The binder covers a patch of β-strands and flanking loops on an OB-fold putative lipoprotein from Xanthomonadaceae. The strands expose leucine, valine and methionine side chains, bordered by polar and charged residues.

Target sequence: MSPISTLLILAAAAHAQPPLAVDSTVLLAAYTRDADAADRRYMGQRLRVTGVVAEEPALYRRSPLLALEGTGIHDRPVAVLDPARKEELAGLRTGQQVTLDCLGNGHVSSTPMLKNCTLVHTAP

Starting minibinder, 85 residues: MKKLEKLSDIDKAPDFDSPEEFLEAMKEVVAKRDDVTLDSMKDSDGDIYFALKKKDGKTAILVVRADDGEVDDGDIGFGFNLDDN

This is the structural model for those sequences.
């Protein structure tokens, strides 16, 4: 088996990579510890984020934001939802677990930002 | 009107010419206070995110979208009082 053949196989697998699964509290902890390292890990990546709704989304907004629980009462990753799909978020309540598919979008003041988020699953 | 008198004025959907002008107005109001800080980030789509943080760690996040040429605002801040001293 040649090294060239192995390299081509790895390159093809990289194009088909599934979203990186991460819990919202792990995401926040990473940004709190070292935001530059967290950006290298998560910014620009497809992420499957599981978290607990910390604040119900304001669906009257054009681009509603969803706050997920982090590691403290006010430390929250923020997910920007697709405005075309915001009615799918009706009924989400504080304390409900959700799974979202998002794009990592860096941070502001160590708050992780996620964008283009769509709802994958809610837990009862 | 191209100024904010207080942070809660953002809820009145003030009409600014650009996200950058809104950011400068926010900086002016925050500079008058010692109980809140303002950080911002512009993403690759040109949207500007603002974080207002109180000394107790409470954070409000706002987004101003640039995709239709209009400044829009939002508020995420559980228990955050924009005008509280």
């Amino acid at each position: 088996m040649s090294p060239i053949s192995t390299l081509l196989i790895l390159a093809a697998a990289a194009h088909a990579q599934p979203p990186l699964a991460v819990d919202s509290t792990v995401l926040l902890a990473a940004y709190t510890r070292d935001a530059d390292a967290a950006d290298r890990r998560y910014m620009g990546q497809r992420l499957r984020v599981t978290g607990v709704v910390a604040e119900e989304p304001a669906l009257y907004r054009r681009s509603p934001l969803l706050a997920l629980e982090g590691t403290g009462i006010h430390d929250r990753p923020v997910a920007v939802l697709d405005p075309a799909r915001k009615e799918e978020l009706a009924g989400l309540r504080t304390g409900q677990q959700v799974t979202l598919d998002c794009l990592g979008n860096g941070h502001v003041s160590s708050t992780p930002m996620l964008k283009n988020c769509t709802l994958v699953h809610t837990a009862p | 009107m191209k100024k904010l008198e207080k942070l809660s004025d953002i809820d009145k959907a003030p009409d600014f010419d650009s996200p950058e002008e809104f950011l400068e107005a926010m900086k002016e109001v925050v500079a008058k206070r010692d109980d809140v800080t303002l950080d911002s980030m512009k993403d690759s789509d040109g949207d500007i995110y603002f974080a207002l943080k109180k000394k107790d760690g409470k954070t409000a996040i706002l987004v101003v979208r640039a995709d239709d040429g209009e400044v829009d605002d939002g508020d995420i801040g559980f228990g955050f009082n924009l005008d509280d001293n």

All structures and binding outcomes here are computed predictions, with no affinity measurements behind them. Each variant mutates the binder and is compared with the parent, the best design so far; its mutations carry forward only if it becomes the parent.

## Variant 1

What follows from p.Met41Val + p.Asp43Tyr + p.Ala51Leu? Binder Met41 touches target Val108 and Met113, Ala51 touches Val108, and Asp43 hydrogen-bonds to target Asn105 and salt-bridges Lys115.

Predicted affinity falls sharply. No reliable binding arrangement emerges, so contacts cannot show which mutation is responsible.

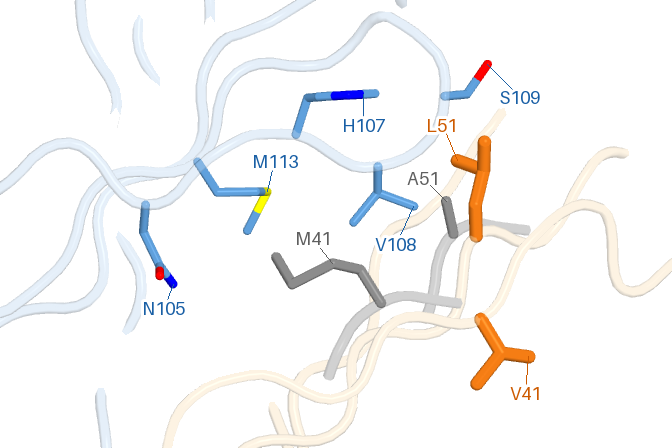
Mutations p.Ala51Leu + p.Met41Val (old side chains gray, new orange) beside target Asn105, His107, Val108, Ser109 and Met113 (blue). Dashes in these pictures mark polar contacts in a single prediction; the discussion ignores those that don't recur across predictions.

## Variant 2

Binder Ile61 rests on target Val78, Thr111 and Met113, Asp72 pairs with Arg62, and Ile76 grazes Glu55. How does p.Ile61Val + p.Asp72Ala + p.Ile76Gln fare?

The modelled interaction hardly changes. The Thr111 contact and the salt bridge go, but Ala72 meets target Ser63 and Gln76 makes a backbone hydrogen bond to Glu55, perhaps compensating.

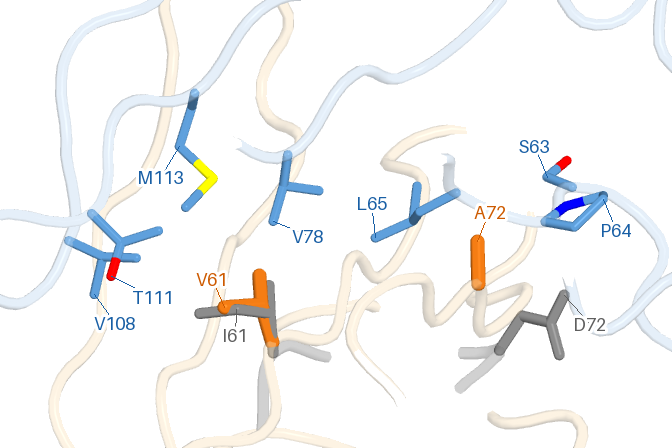
Mutations p.Ile61Val + p.Asp72Ala near target Ser63, Val78, Thr111 and Met113.

## Variant 3

Binder Asp67, in strand 3, has no stable target partner. What does p.Asp67Ile do?

Predicted affinity rises, making this the parent. Ile67 also lacks a stable partner, so contacts do not explain the gain; isoleucine's preference for strands might contribute.

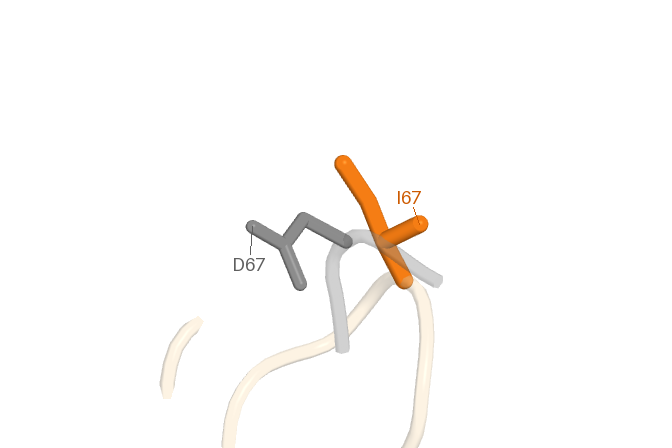
Mutation p.Asp67Ile, with no target residue near enough to draw.

## Variant 4

What about p.Asp43Ile + p.Gly74Lys + p.Asp75Trp? Binder Asp43 holds target Asn105 and Lys115; in strand 4, Gly74 brushes target Leu65 and Asp75 has no lasting contact.

The modelled interaction gets much weaker. The binder shifts, and although Trp75 lies against target Ser63 and Leu65, Ile43 holds neither former partner, a plausible cause.

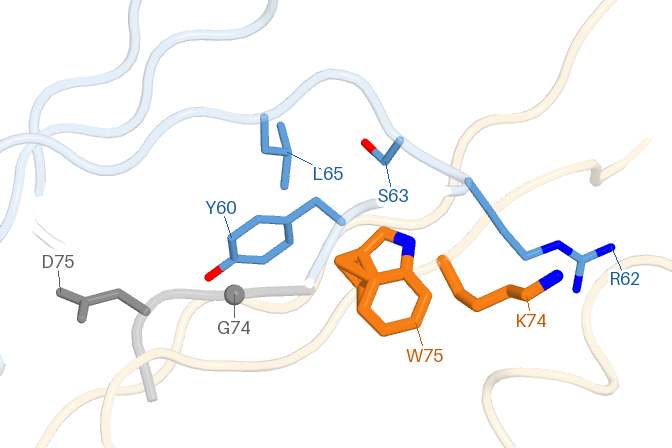
Mutations p.Asp75Trp + p.Gly74Lys near target Tyr60, Arg62, Ser63 and Leu65, the old binder overlaid on the new pose.

## Variant 5

Binder Asp43 and Asp73 salt-bridge target Lys115 and Arg61, respectively, while Asp72 skims Arg62 and Ser63. How does p.Asp43Gln + p.Asp72Gln + p.Asp73Lys compare?

It is strongly disfavored by the calculation. The binder moves and none of the new residues keeps a partner. Removing negative charge probably suits this basic border poorly.

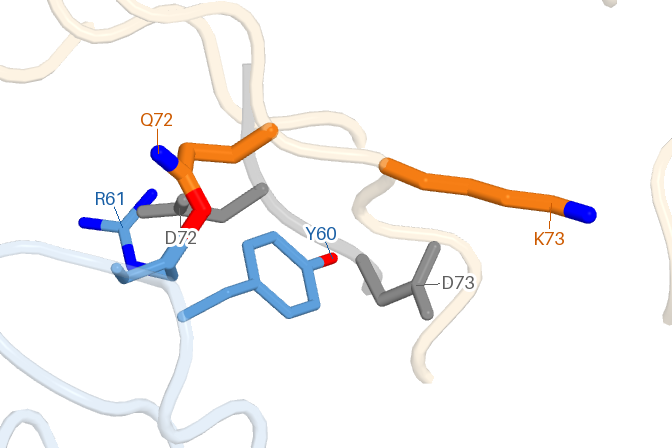
Mutations p.Asp72Gln + p.Asp73Lys near target Tyr60 and Arg61, the old binder overlaid on the new pose.

## Variant 6

What does p.Asp43Gln do alone, where binder strand 1 meets target Asn105 and Lys115?

Predicted affinity falls steeply. Gln43 engages neither, and binder Tyr49 also loses its hydrogen bond to Asn105. Glutamine is polar but longer and neutral, suggesting that this site needs aspartate's charge, its short reach, or both.

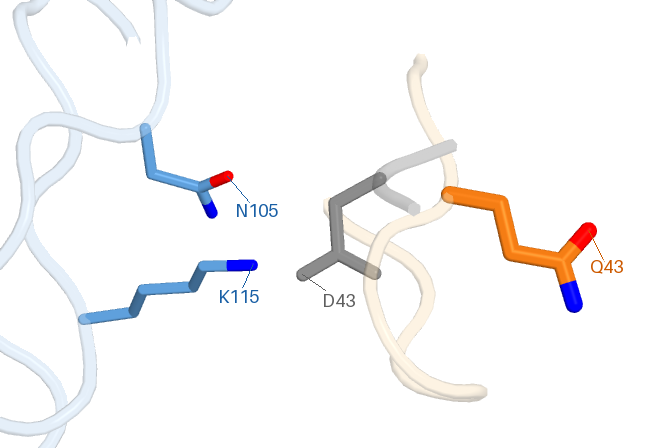
Mutation p.Asp43Gln beside target Asn105 and Lys115.

## Variant 7

Binder Glu70, in strand 4, only grazes target Arg62. What comes of p.Glu70Ser?

Predicted affinity holds steady. Ser70 remains marginal, while binder Asp68 loses its salt bridge to Arg62 and binder Phe78 gains contact with target Glu55, possibly an even trade.

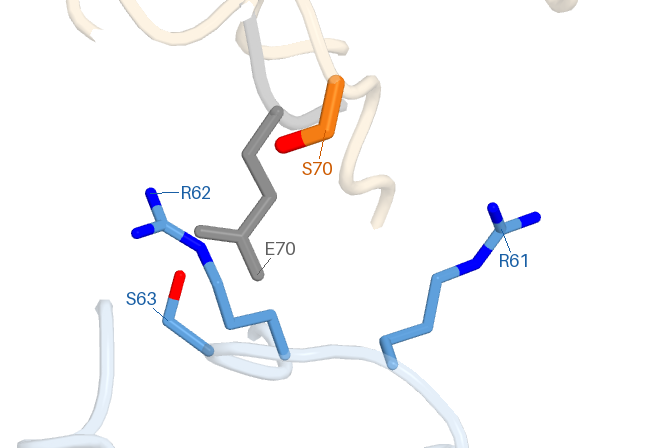
Mutation p.Glu70Ser near target Arg61, Arg62 and Ser63.

## Variant 8

How does p.Asp43Tyr + p.Ile61Leu + p.Asp75His perform? Binder Asp43 holds target Asn105 and Lys115, Ile61 covers Val78, Thr111 and Met113, and Asp75 has no regular partner.

The variant is predicted to bind far more weakly, and cannot be placed reliably. Losing Asp43 is probably enough to account for this, leaving the other mutations unjudged.

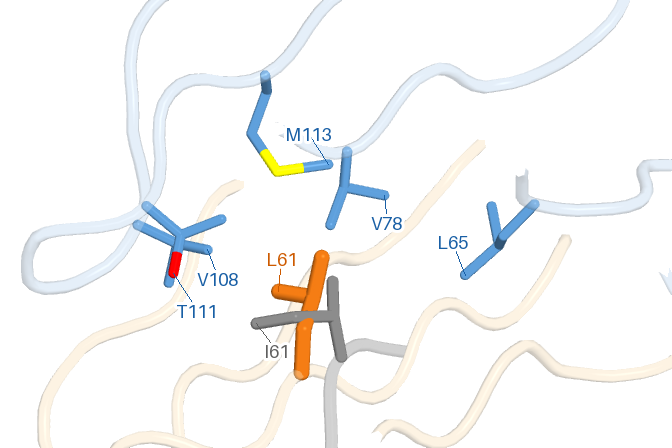
Mutation p.Ile61Leu, overlaid on the parent's pose, near target Leu65, Val78, Val108, Thr111 and Met113.

## Variant 9

Binder Asp39, in strand 1, touches target Val108, and Gly74 brushes Leu65. What results from p.Asp39Glu + p.Gly74Ser?

The modelled interaction gets stronger, and this becomes the parent. Glu39 hydrogen-bonds to target Ser109; Ser74 bonds to the target's Ser63 backbone and nestles against Leu65. Either the longer acid or the added hydroxyl could be responsible.

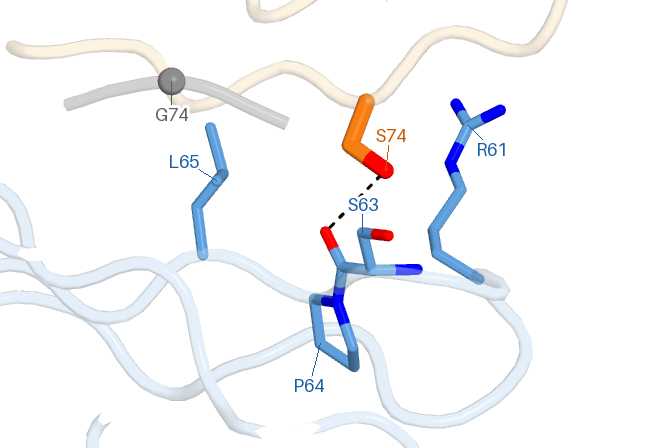
Mutation p.Gly74Ser near target Ser63 and Leu65, the old binder overlaid on the new pose.

## Variant 10

What happens with p.Asp45Tyr + p.Ile67Tyr + p.Phe78His? Binder Asp45 salt-bridges target Lys115, Ile67 now touches Arg62, and loop residue Phe78 lies on target His74, Arg76 and Val78.

The calculation strongly disfavors it. Both tyrosines keep their neighbors, but the Asp45 salt bridge disappears and His78 finds no stable contact. Lost charge pairing and lost packing may both matter.

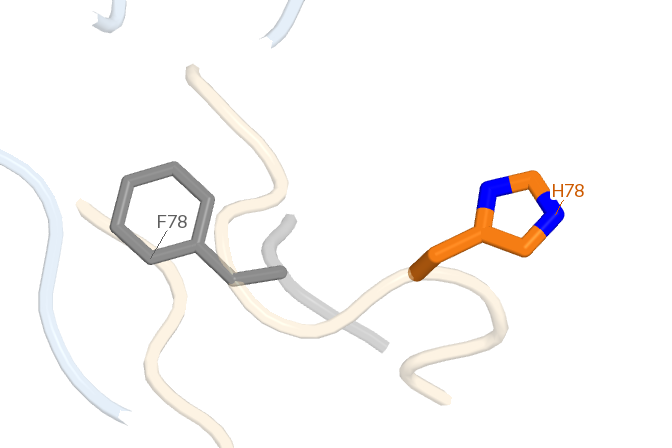
Mutation p.Phe78His, the old binder overlaid on the new pose, with no target residue near enough to draw.

## Variant 11

Binder Phe50 skims target Val108; Asp73 grazes target Arg61, which Asp75 salt-bridges. Where does p.Phe50Ile + p.Asp73Val + p.Asp75Ala lead?

This variant is predicted to bind more tightly and becomes the parent. Ile50 stays peripheral, while Val73 and Ala75 make backbone hydrogen bonds to target Arg61 and Tyr60, respectively. Binder Asp11 takes over the salt bridge. Strand 4 may sit better against the target loop, though no mutation is isolated.

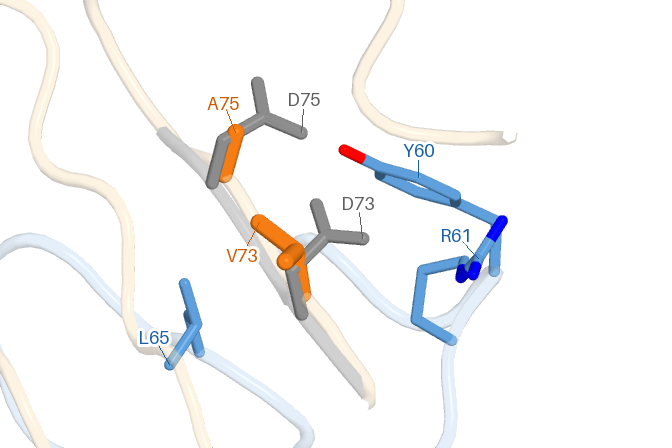
Mutations p.Asp75Ala + p.Asp73Val near target Tyr60, Arg61 and Leu65.

## Variant 12

What is the effect of p.Gly57His + p.Gly77Tyr? Binder Gly57 scarcely reaches target His74, and Gly77 makes a backbone hydrogen bond to target Glu55.

Predicted binding stays about level. His57 leans on His74, but Tyr77 loses the hydrogen bond, so gains and losses may cancel.

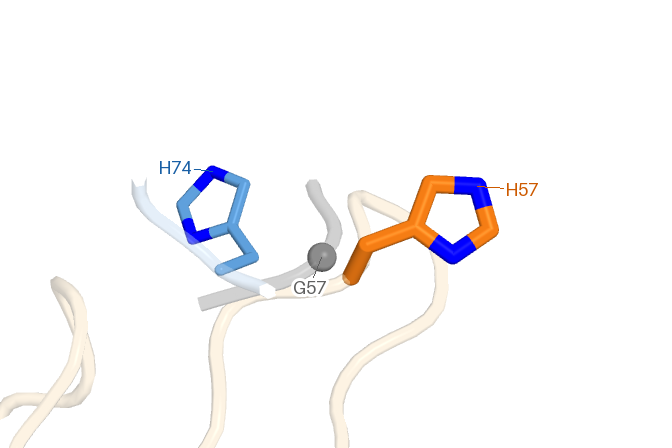
Mutation p.Gly57His beside target His74.

## Variant 13

Binder Ser40, in strand 1, lightly brushes target Val108. How does p.Ser40Val fare?

The calculation shows no clear preference. Val40 touches just as lightly, so its added nonpolar surface probably goes unused.

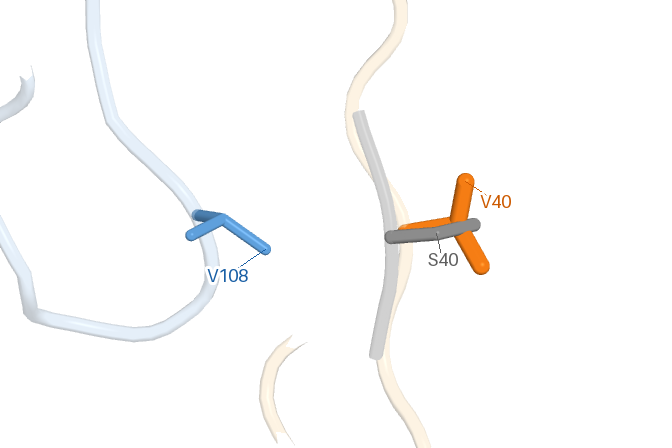
Mutation p.Ser40Val beside target Val108.

## Variant 14

What does p.Ile10Asp + p.Met41His + p.Ile76Tyr bring? Binder Ile10, in helix 1, grazes target Tyr60 and Arg61. Met41 covers target His107, Val108 and Met113, while Ile76 sits among target Glu55, Ala58, Leu65, Leu66, Ala67 and Val78.

Predicted affinity falls. Asp10 has no lasting contact, His41 only faint ones, and Tyr76 hydrogen-bonds to target Arg76 but leaves both leucines. Reduced hydrophobic packing is a likely cause.

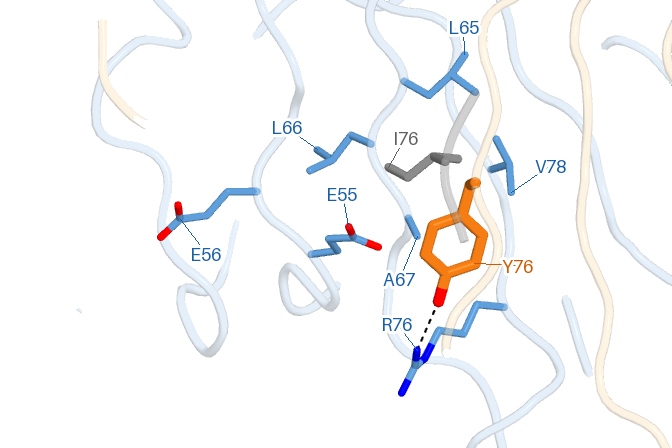
Mutation p.Ile76Tyr near target Glu55, Leu65, Leu66, Ala67, Arg76 and Val78.

## Variant 15

Binder Glu39 and Ser74 hydrogen-bond to target Ser109 and Ser63, respectively, and Phe78 contacts Glu55 and Arg76. How does p.Glu39Asp + p.Ser74Leu + p.Phe78Tyr compare?

The modelled interaction gets weaker. Asp39 loses its bond, Leu74 packs without bonding to Ser63, and Tyr78 disengages. Any of these losses could contribute.

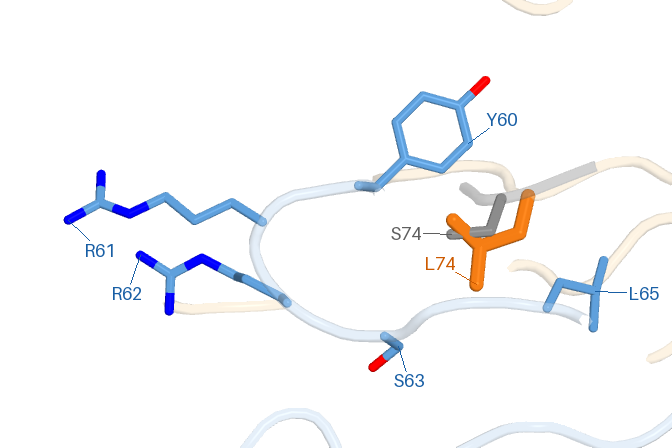
Mutation p.Ser74Leu near target Tyr60, Arg61, Arg62, Ser63 and Leu65.

## Variant 16

What follows from p.Ile67Glu + p.Ala75Pro + p.Ile76Thr? Binder Ile67 touches target Arg62, Ala75 bonds to Tyr60, and Ile76 covers the patch around Leu65.

Predicted affinity is essentially unchanged. Glu67 salt-bridges Arg62, Pro75 meets target Arg61, and Thr76 hydrogen-bonds to target Glu55 while retaining Leu65 and Val78. New polar contacts may offset reduced packing.

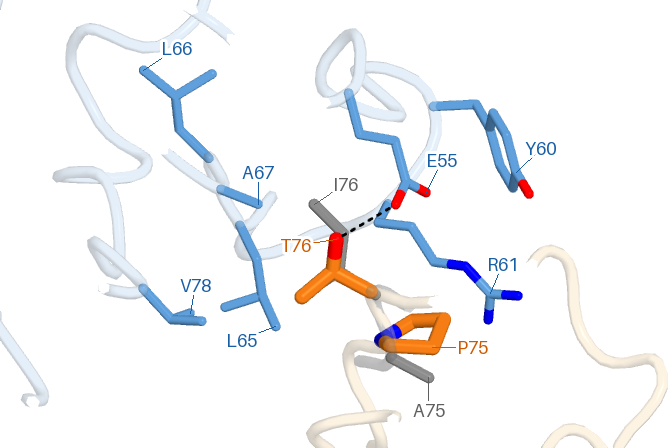
Mutations p.Ile76Thr + p.Ala75Pro near target Glu55, Tyr60, Arg61, Leu65 and Val78.

## Variant 17

Binder Glu39 bonds to target Ser109 and Ala75 to Tyr60, while loop residue Asp56 skims target His74. What about p.Glu39Asp + p.Asp56Asn + p.Ala75Gly?

The modelled interaction stays much the same. Asp39 touches Ser109 without bonding, Asn56 remains marginal, and Gly75 keeps the backbone bond, which needs no side chain. The Glu39 hydrogen bond therefore looks dispensable.

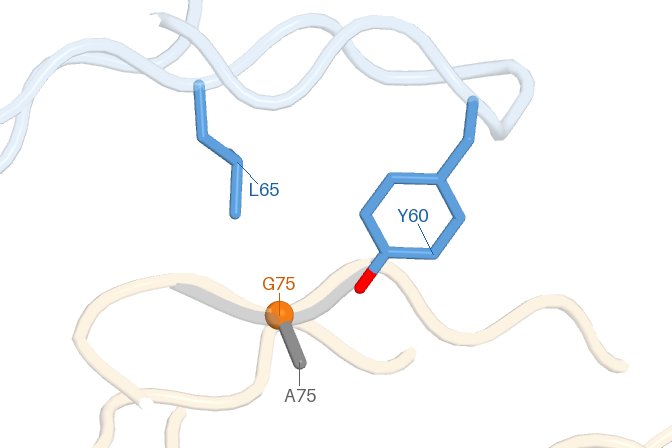
Mutation p.Ala75Gly beside target Tyr60 and Leu65.

## Variant 18

How does p.Asp34Pro + p.Ser74Leu + p.Phe78Tyr perform? Binder loop residue Asp34 has no stable partner, Ser74 bonds to the target's Ser63 backbone, and Phe78 contacts target Glu55 and Arg76.

It is predicted to bind more weakly. Pro34 stays unengaged; Leu74 and Tyr78 both lie against the target, but neither position keeps its hydrogen bond. Packing apparently does not replace those bonds.

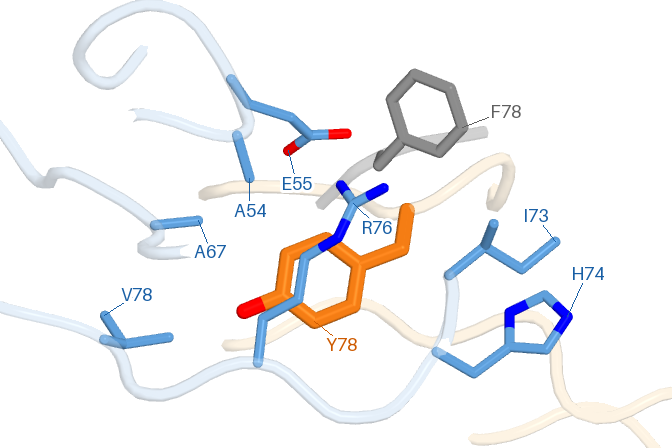
Mutation p.Phe78Tyr near target Glu55, His74, Arg76 and Val78.

## Variant 19

Binder Met41 covers target His107, Val108 and Met113, Ser74 bonds to Ser63, and Phe78 meets Glu55 and Arg76. What does p.Met41Arg + p.Ser74Leu + p.Phe78Pro do?

The calculation disfavors it. Arg41 trades packing for hydrogen bonds to the target backbone at Asn105 and His107, Leu74 loses the Ser63 bond, and Pro78 retains only Arg76. Binder Asp43 also loses its salt bridge, so the cost may be shared.

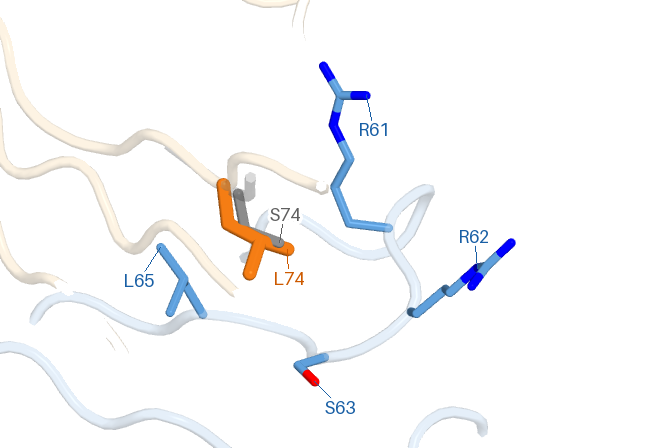
Mutation p.Ser74Leu near target Arg61, Arg62, Ser63 and Leu65.

## The resulting design

Variant 11 is the best overall, with predicted binding far stronger than the start's. It carries p.Asp39Glu + p.Phe50Ile + p.Asp67Ile + p.Asp73Val + p.Gly74Ser + p.Asp75Ala.

Final sequence: MKKLEKLSDIDKAPDFDSPEEFLEAMKEVVAKRDDVTLESMKDSDGDIYIALKKKDGKTAILVVRAIDGEVDVSAIGFGFNLDDN

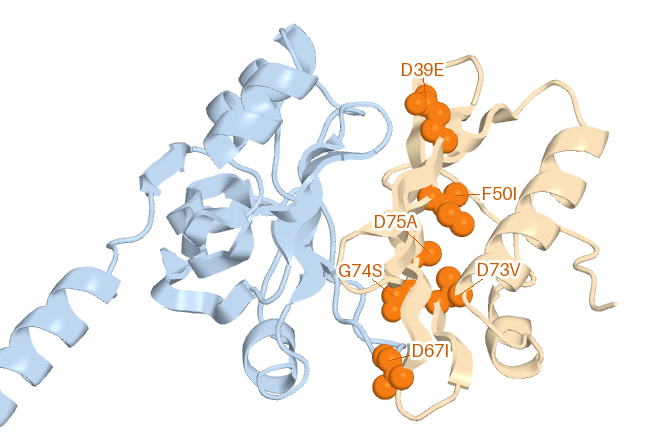
The final complex, target pale blue and binder pale orange, with side chains that differ from the start as orange spheres.

The predictions most clearly favor aspartate at binder position 43, facing target Asn105 and Lys115, with binder Asp45 sharing that lysine. Every variant replacing Asp43 is strongly disfavored, including the single change to glutamine. They also favor nonpolar cover over the target's strands, from binder Met41, Ile61 and Ile76, although Val61 and Thr76 are tolerated in combinations.

Along binder strand 4 and the loop beyond, the favored design has a small hydrogen-bonding serine at 74, uncharged residues at 73 and 75 making backbone bonds to the target loop, and phenylalanine at 78. In strand 3, isoleucine is favored over aspartate at 67. Leucine at 74, histidine or arginine at 41, and replacements of Phe78 appear only in disfavored combinations, so the predictions argue for avoiding them without establishing their individual costs.